# Side-chain replacements in a minibinder against DsrE

The target was the bacterial sulfur reduction protein DsrE.

Target sequence: MSKAAFIILAAGDTHESLGRVVNAFMGALEYAKEGGGEARIIFDGAGTQAAAEFSKKDHKYNELFEKVRGQIDGACSYCAGAFEVTDKIKEANITLIDEFKGHPSFKKLIDDGYQVLVF

Starting binder sequence: QDIAMNRFLAKAAQQMDTMVDEFKKKNGGELTKKDKKKVKKEQAKLAKKGAKELGLSKKEQKLFLKAVELMLAEGEPASVFRFRKKLKALQ

Modelled complex:
């Protein structure tokens, strides 16, 4: 019933930004539980760097990343380029999203009935 | 397990999107019926390879290919999220 999009802007490279990414993953897991809600994860801005790093098997939170991978819709195509992580995102098999001038469409998310949570 | 399934679906989404982008570039932005058949054929090969790691039954492989077909018809980019949503609806 509840539908939420978890937009991750945090790079995950400091204690605070790591906490933001982990909390977003935990929220997505709660929403994705059976019969509950729907969770959709999108890496945007500096969060494209988090997608690249957390997808590496030697990252300390890679197991958590792989648990939430089922909820990952993708990463901003423009931002992946701007942060120079496009190839890493592709190597991680994470979809690059270009819905509006290289970016995810937040209007489409709202029109589709998602509550948008930003981390 | 679920992690292994997600990794498989991630590879499938990447292959599908890569092929679709390449075909659209050749066809001036459109995906032909022949192109869709070729995408589905390559996805079937991927599913057979994944059957060893995941223990996918023939029924599960058929459901996967149906999800591929539906996503191609909708014209939306593939993703793990979208694959799982389609598979859930088909089950």
């Amino acid at each position: 019933m509840s539908k939420a999009a978890f937009i991750i802007l945090a790079a995950g490279d400091t204690h605070e930004s790591l906490g933001r990414v982990v909390n977003a993953f935990m929220g997505a897991l709660e929403y994705a539980k059976e019969g509950g809600g729907e969770a959709r994860i999108i890496f945007d801005g500096a969060g494209t760097q988090a997608a690249a790093e957390f997808s590496k098997k030697d990252h300390k939170y890679n197991e958590l990343f792989e648990k939430v991978r089922g909820q990952i819709d993708g990463a901003c195509s423009y931002c992946a380029g701007a942060f120079e992580v496009t190839d890493k995102i592709k190597e991680a098999n994470i979809t690059l999203i270009d819905e509006f001038k290289g970016h995810p469409s937040f209007k489409k998310l709202i029109d589709d009935g998602y509550q948008v949570l930003v981390f | 397990q679920d992690i292994a399934m997600n990794r498989f679906l991630a590879k499938a989404a990447q292959q599908m999107d890569t092929m679709v982008d390449e075909f659209k570039k050749k066809n001036g932005g459109e995906l032909t019926k022949k192109d869709k058949k070729k995408v589905k054929k390559e996805q079937a090969k991927l599913a057979k390879k994944g059957a060893k790691e995941l223990g996918l039954s023939k029924k599960e492989q058929k459901l996967f290919l149906k999800a591929v077909e539906l996503m191609l018809a909708e014209g939306e980019p593939a993703s793990v999220f979208r694959f799982r949503k389609k598979l859930k609806a088909l089950q």

All structures and binding effects here were computed, and would need experiments to confirm them.

## Round 1

The binder received leucine in place of both Arg7 and Phe81. Arg7 had formed a salt bridge with target Glu66. Phe81 had rested against target Glu38, Ala39, Arg40, Gln71 and Asp73, with a backbone hydrogen bond to Ile72.

This variant was predicted to bind far more weakly than its parent, the starting sequence. No reliable bound structure emerged. Losing either the charge pair or the broad aromatic ring could have been responsible.

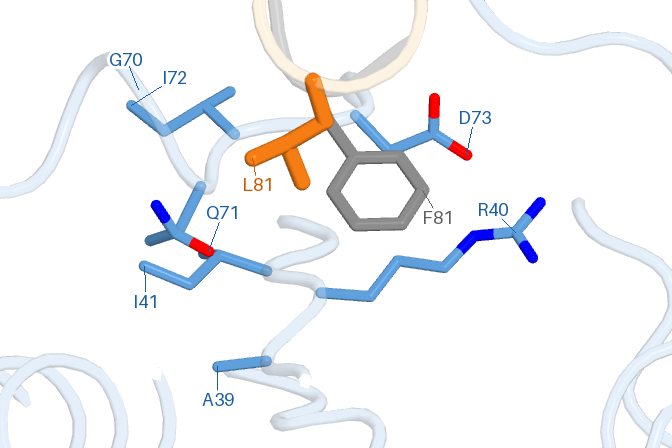
Leucine (orange) in place of Phe81 (gray), overlaid on the parent's pose, with target residues including Arg40, Gln71 and Asp73 in blue. Only one of the repeated predictions is pictured each time, with dashes for its possible hydrogen bonds; the text follows the consensus of the predictions, so the two can differ.

## Round 2

Tryptophan went in place of Ile3, which had touched target Glu66, and histidine in place of Phe81, which had covered the target patch around Arg40 and Gln71.

The modelled binder held on much more loosely than the parent sequence, and its placement was uncertain. Tryptophan may have been too bulky, or histidine too small and polar.

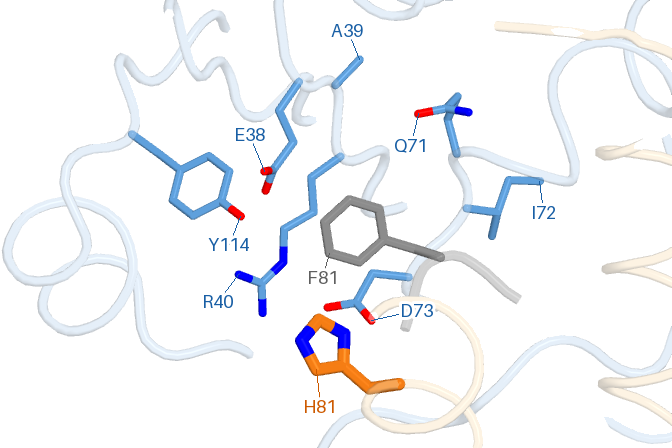
Histidine in place of Phe81, overlaid on the parent's pose near target Glu38, Arg40 and Gln71.

## Round 3

Lysine was tried in place of Pro77, a loop residue that had only grazed target Thr95.

The computed outcome was a gain in binding, and this variant became the parent sequence. Lys77 lay more fully against Thr95, suggesting that its long, flexible side chain reached a surface that proline's ring could not.

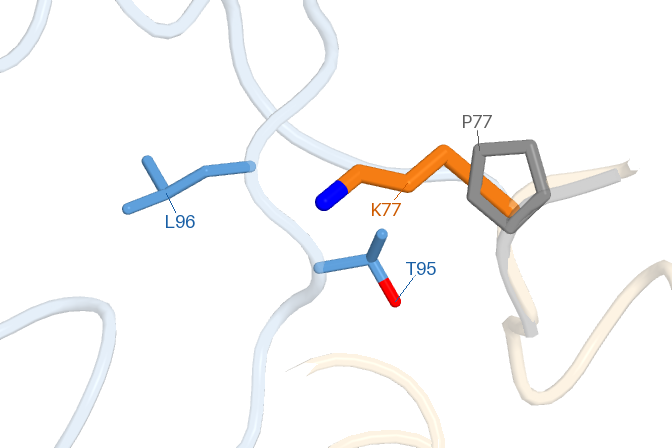
Lysine in place of Pro77, beside target Thr95 and Leu96.

## Round 4

This round put valine in place of Lys11 and proline in place of Val80. Lys11, in helix 1, had brushed target Asn93, while Val80, at the start of helix 4, had sat against target Arg69 and Gly70.

The pair was predicted to strengthen binding and was carried forward. Both positions kept their contacts. Elsewhere, binder Ile3 reached target Lys67, binder Asn6 gained hydrogen bonds to the backbone of target Glu66 and Lys67, and binder Ala10 left target Asn93. Proline often suits the start of a helix and may have steadied this one, although the round did not separate the replacements.

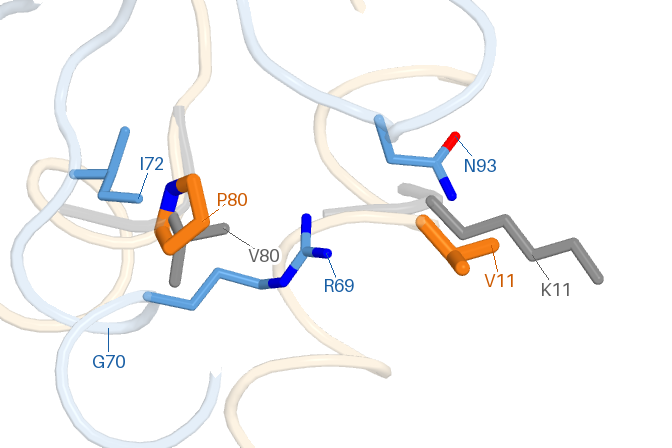
Proline in place of Val80 and valine in place of Lys11, with target Arg69, Gly70 and Asn93.

## Round 5

Aspartate went in place of Lys33, a helix 2 residue with no lasting target contact.

Predicted binding was essentially no different, and the parent sequence stayed. Asp33 also sat clear of the target, which probably explained why reversing the charge mattered so little.

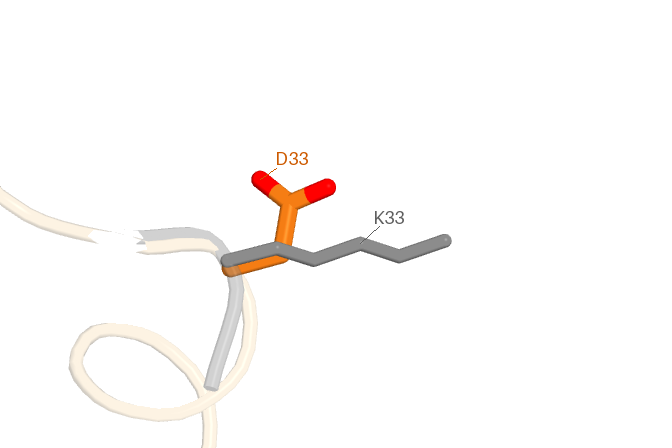
Aspartate in place of Lys33, with no target residue close enough to draw.

## Round 6

Glutamate was tried in place of Asn6, which had hydrogen-bonded to the backbone of target Glu66, Lys67 and Gly70 and nestled against Arg69 and Gly70.

By prediction, this variant bound much worse than the parent sequence, and it had no dependable docking arrangement. Asparagine's amide can donate hydrogen bonds to backbone carbonyls, whereas the longer, negatively charged glutamate side chain cannot, which was a likely cause.

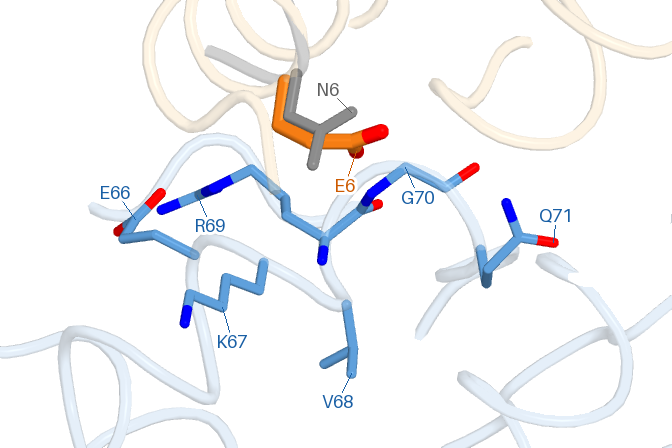
Glutamate in place of Asn6, overlaid on the parent's pose along target Glu66 to Gln71.

## Round 7

The binder received proline in place of Val11, which had lightly touched target Asn93, and aspartate in place of Glu69, in helix 3 outside the interface.

This binder was expected to bind far more weakly than the parent sequence, and its contacts could not be assigned reliably. Proline within a helix breaks backbone hydrogen bonding, so it plausibly distorted helix 1, though aspartate may also have weakened helix 3.

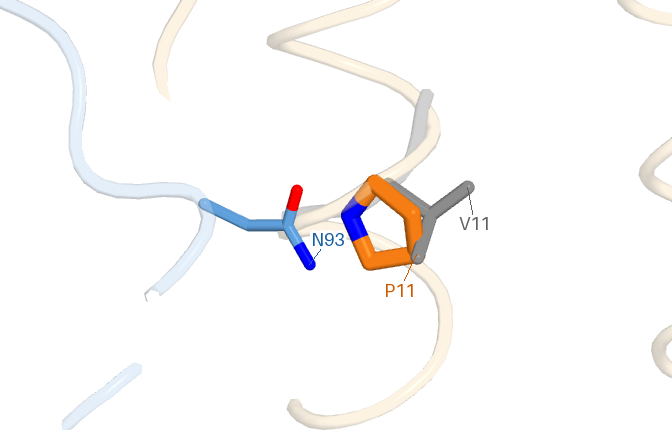
Proline in place of Val11, near target Asn93.

## Round 8

Methionine went in place of Ser79 and alanine in place of Arg82. Ser79 had hydrogen-bonded to target Asp73. Arg82 had formed salt bridges with target Asp73 and Glu99, despite lying near the target's positive Arg40.

Afterward, the predicted hold was much looser than that of the parent sequence, with no trustworthy bound pose. Neither new side chain could supply the old polar interactions, so this acidic patch probably lost its partners.

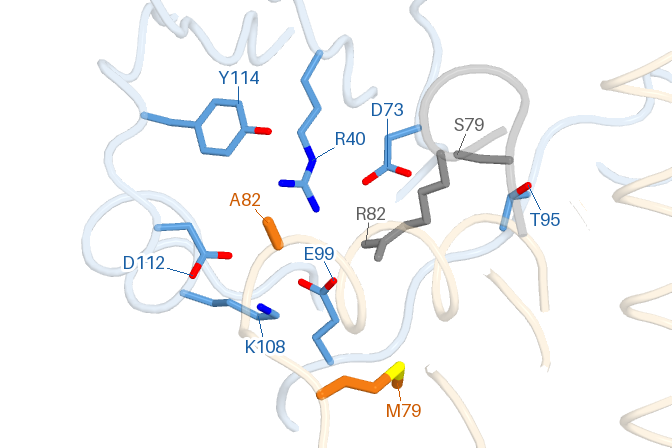
Alanine in place of Arg82 and methionine in place of Ser79, overlaid on the parent's pose near target Arg40, Asp73 and Glu99.

## Round 9

Lysine was tried in place of Glu74, a helix 3 residue that had made no consistent target contact.

The computed outcome was no real change in binding, so the parent sequence was retained. Lys74 did not engage the target either, and its charge was presumably too remote to matter.

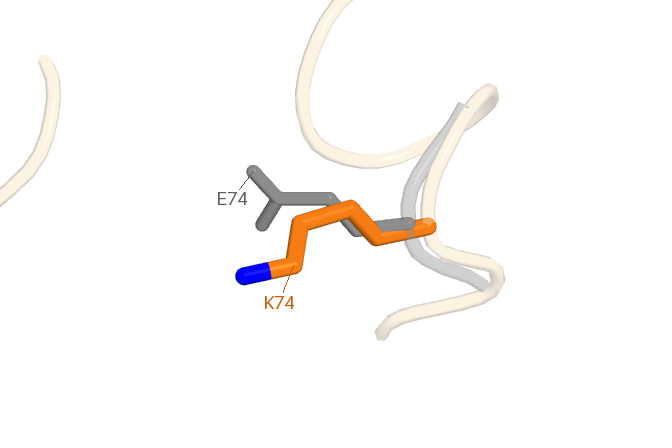
Lysine in place of Glu74, with no target residue within drawing range.

## Round 10

Lysine in place of Glu74, off the interface, was combined with valine in place of Pro80, which had rested on target Arg69 and Gly70.

The combination was predicted to weaken binding greatly. Val80 touched the same residues and Lys74 stayed clear, but binder Asn6 lost its hydrogen bond and packing with target Gly70, and binder Phe81 lost its backbone hydrogen bond to that glycine. Because Lys74 alone had been neutral, removing proline was the likely cause. Its rigid ring may have aligned the surrounding hydrogen bonds.

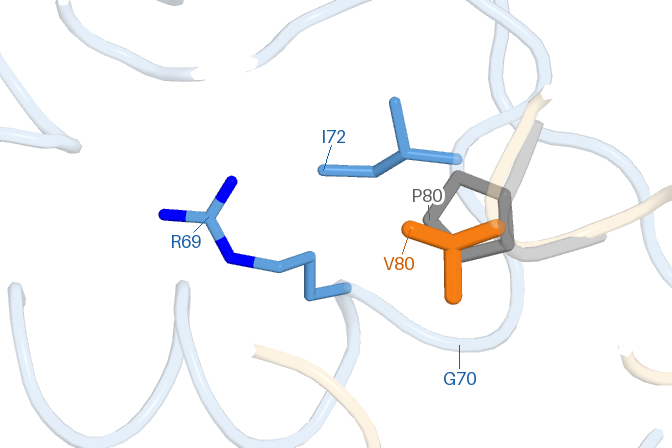
Valine in place of Pro80, beside target Arg69, Gly70 and Ile72.

## Round 11

This round put tyrosine in place of Val11, which had skimmed target Asn93, and valine in place of Phe81. Besides its broad packing, Phe81 had made backbone hydrogen bonds with target Gly70 and Ile72.

The replacements made predicted binding far weaker and left the pose unresolved. Short, branched valine probably could not fill the ring's space, though the bulky tyrosine could have contributed.

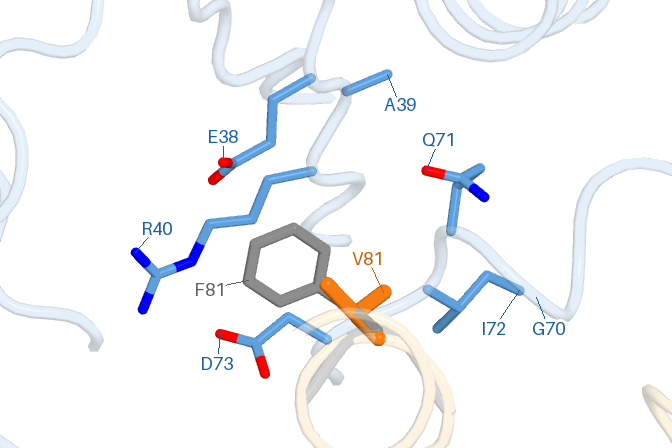
Valine in place of Phe81, overlaid on the parent's pose near target Arg40, Gly70 and Ile72.

## Round 12

Tyrosine went in place of Arg7, the salt-bridge partner of target Glu66. Leucine went in place of Gln14, which had hydrogen-bonded to the backbone of target Lys90 and touched Asn93.

In the model, this variant bound much worse than the parent sequence. Tyr7 met target Arg69 and hydrogen-bonded to Asn93, Leu14 lay against target Lys90 and Asn93, and binder Phe81 reached target Tyr114. However, the salt bridge and the Lys90 hydrogen bond disappeared, as did the bond from binder Asn6 to target Gly70. The new contacts apparently could not repay those polar losses.

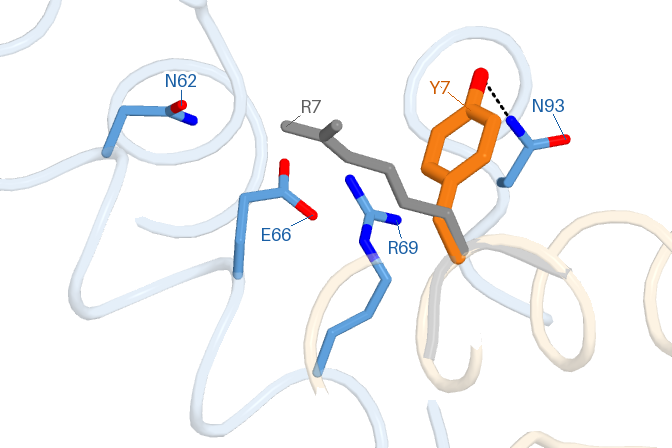
Tyrosine in place of Arg7, with target Glu66, Arg69 and Asn93.

## Round 13

The binder received threonine in place of Ser79, the hydrogen-bond partner of target Asp73, and leucine in place of Phe81, which had spanned the target surface between Glu38 and Asp73.

It was predicted to bind far more weakly than the parent sequence. Thr79 only grazed Asp73, and Leu81 retained just target Arg40. Binder Asn6 lost target Gly70 and binder Lys77 lost target Thr95, although binder Val11 settled against target Asn93. The smaller leucine, threonine's extra methyl group, or both may have unseated this region.

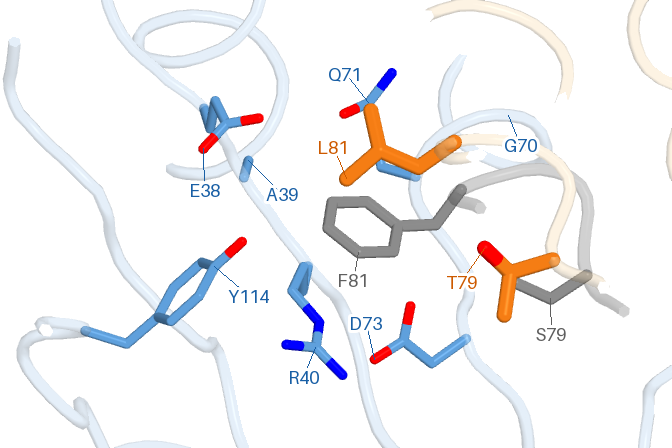
Leucine in place of Phe81 and threonine in place of Ser79, with target Arg40, Gly70 and Asp73.

## Round 14

Aspartate was tried in place of Pro80, which had lain against target Arg69 and Gly70.

The modelled binder held on much more loosely than the parent sequence and could not be positioned with confidence. Despite the nearby arginine, burying a carboxylate against the target backbone was probably costly, as was giving up proline's rigidity.

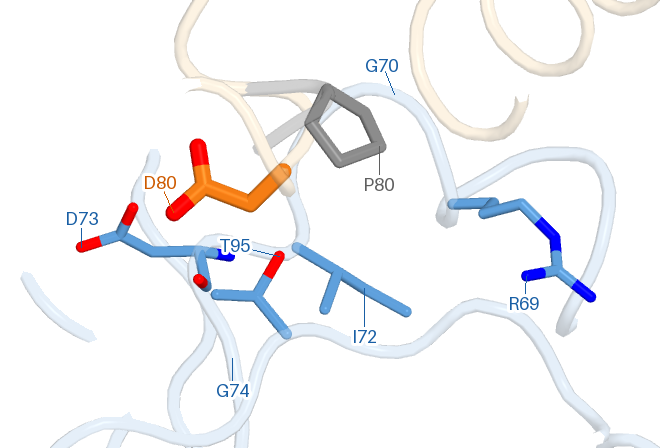
Aspartate in place of Pro80, overlaid on the parent's pose near target Arg69, Gly70 and Asp73.

## Round 15

Asparagine went in place of both Gln1, which had no persistent target contact, and Asp17, which had brushed target Thr95 from helix 1.

The predicted outcome was a gain in binding, and both replacements entered the parent sequence. Asn1 remained free of the target and Asn17 still only brushed Thr95, so the contacts did not explain the gain.

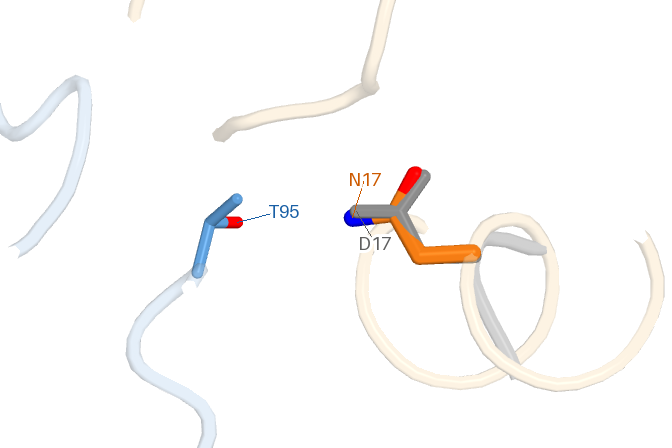
Asparagine in place of Asp17, near target Thr95.

## Round 16

This round put threonine in place of Asn17, at the edge of target Thr95, and glutamine in place of Ala78, a loop residue whose backbone had hydrogen-bonded to Thr95.

The pair was predicted to weaken binding greatly, gave no credible pose and was dropped. Glutamine may have crowded the loop, or branched threonine may have strained helix 1.

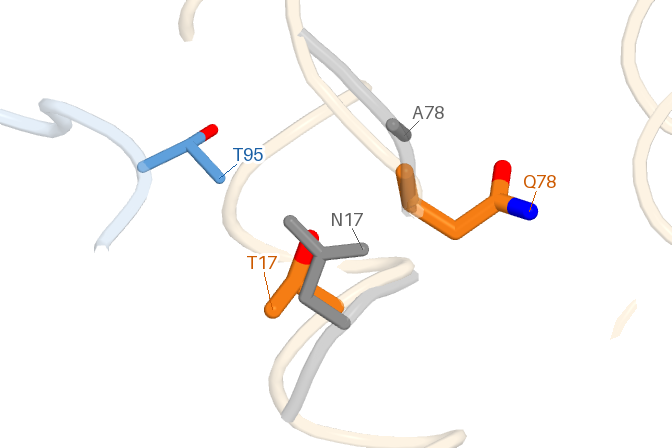
Glutamine in place of Ala78 and threonine in place of Asn17, overlaid on the parent's pose near target Thr95.

## The final design

The best design came from round 15 and carried Asn1, Val11, Asn17, Lys77 and Pro80. It was predicted to bind far better than the starting sequence, with a confidently modelled interface.

Final binder sequence: NDIAMNRFLAVAAQQMNTMVDEFKKKNGGELTKKDKKKVKKEQAKLAKKGAKELGLSKKEQKLFLKAVELMLAEGEKASPFRFRKKLKALQ

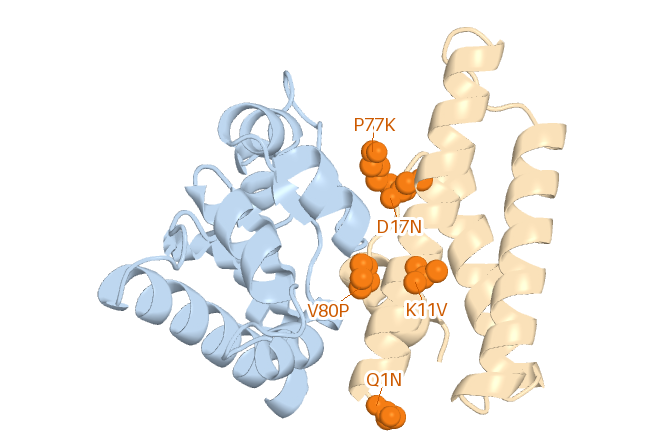
The final complex, with the target pale blue, the binder pale orange and side chains that differ from the start as orange spheres.

## What DsrE wanted from a binder

Along binder helix 1, the predictions favored specific polar side chains: a short amide at position 6 for the target backbone at Glu66, Lys67 and Gly70, arginine at 7 for target Glu66, and glutamine at 14 for the backbone of target Lys90.

In the binder's loop and helix 4, they favored lysine at 77 and a small residue at 78 beside target Thr95, and proline at 80 against target Gly70. Phenylalanine at 81 covered the target patch around Arg40 and Gln71. Serine at 79 and arginine at 82 paired with target Asp73, the arginine also reaching Glu99. The evidence was most direct at positions 6, 77 and 80, since the others changed only in pairs.

The predictions disfavored acidic residues at binder positions 6 and 80, along with variants that shrank Phe81, put proline inside helix 1, or traded polar partners for hydrophobic ones. Reversing charges away from the interface offered no predicted benefit.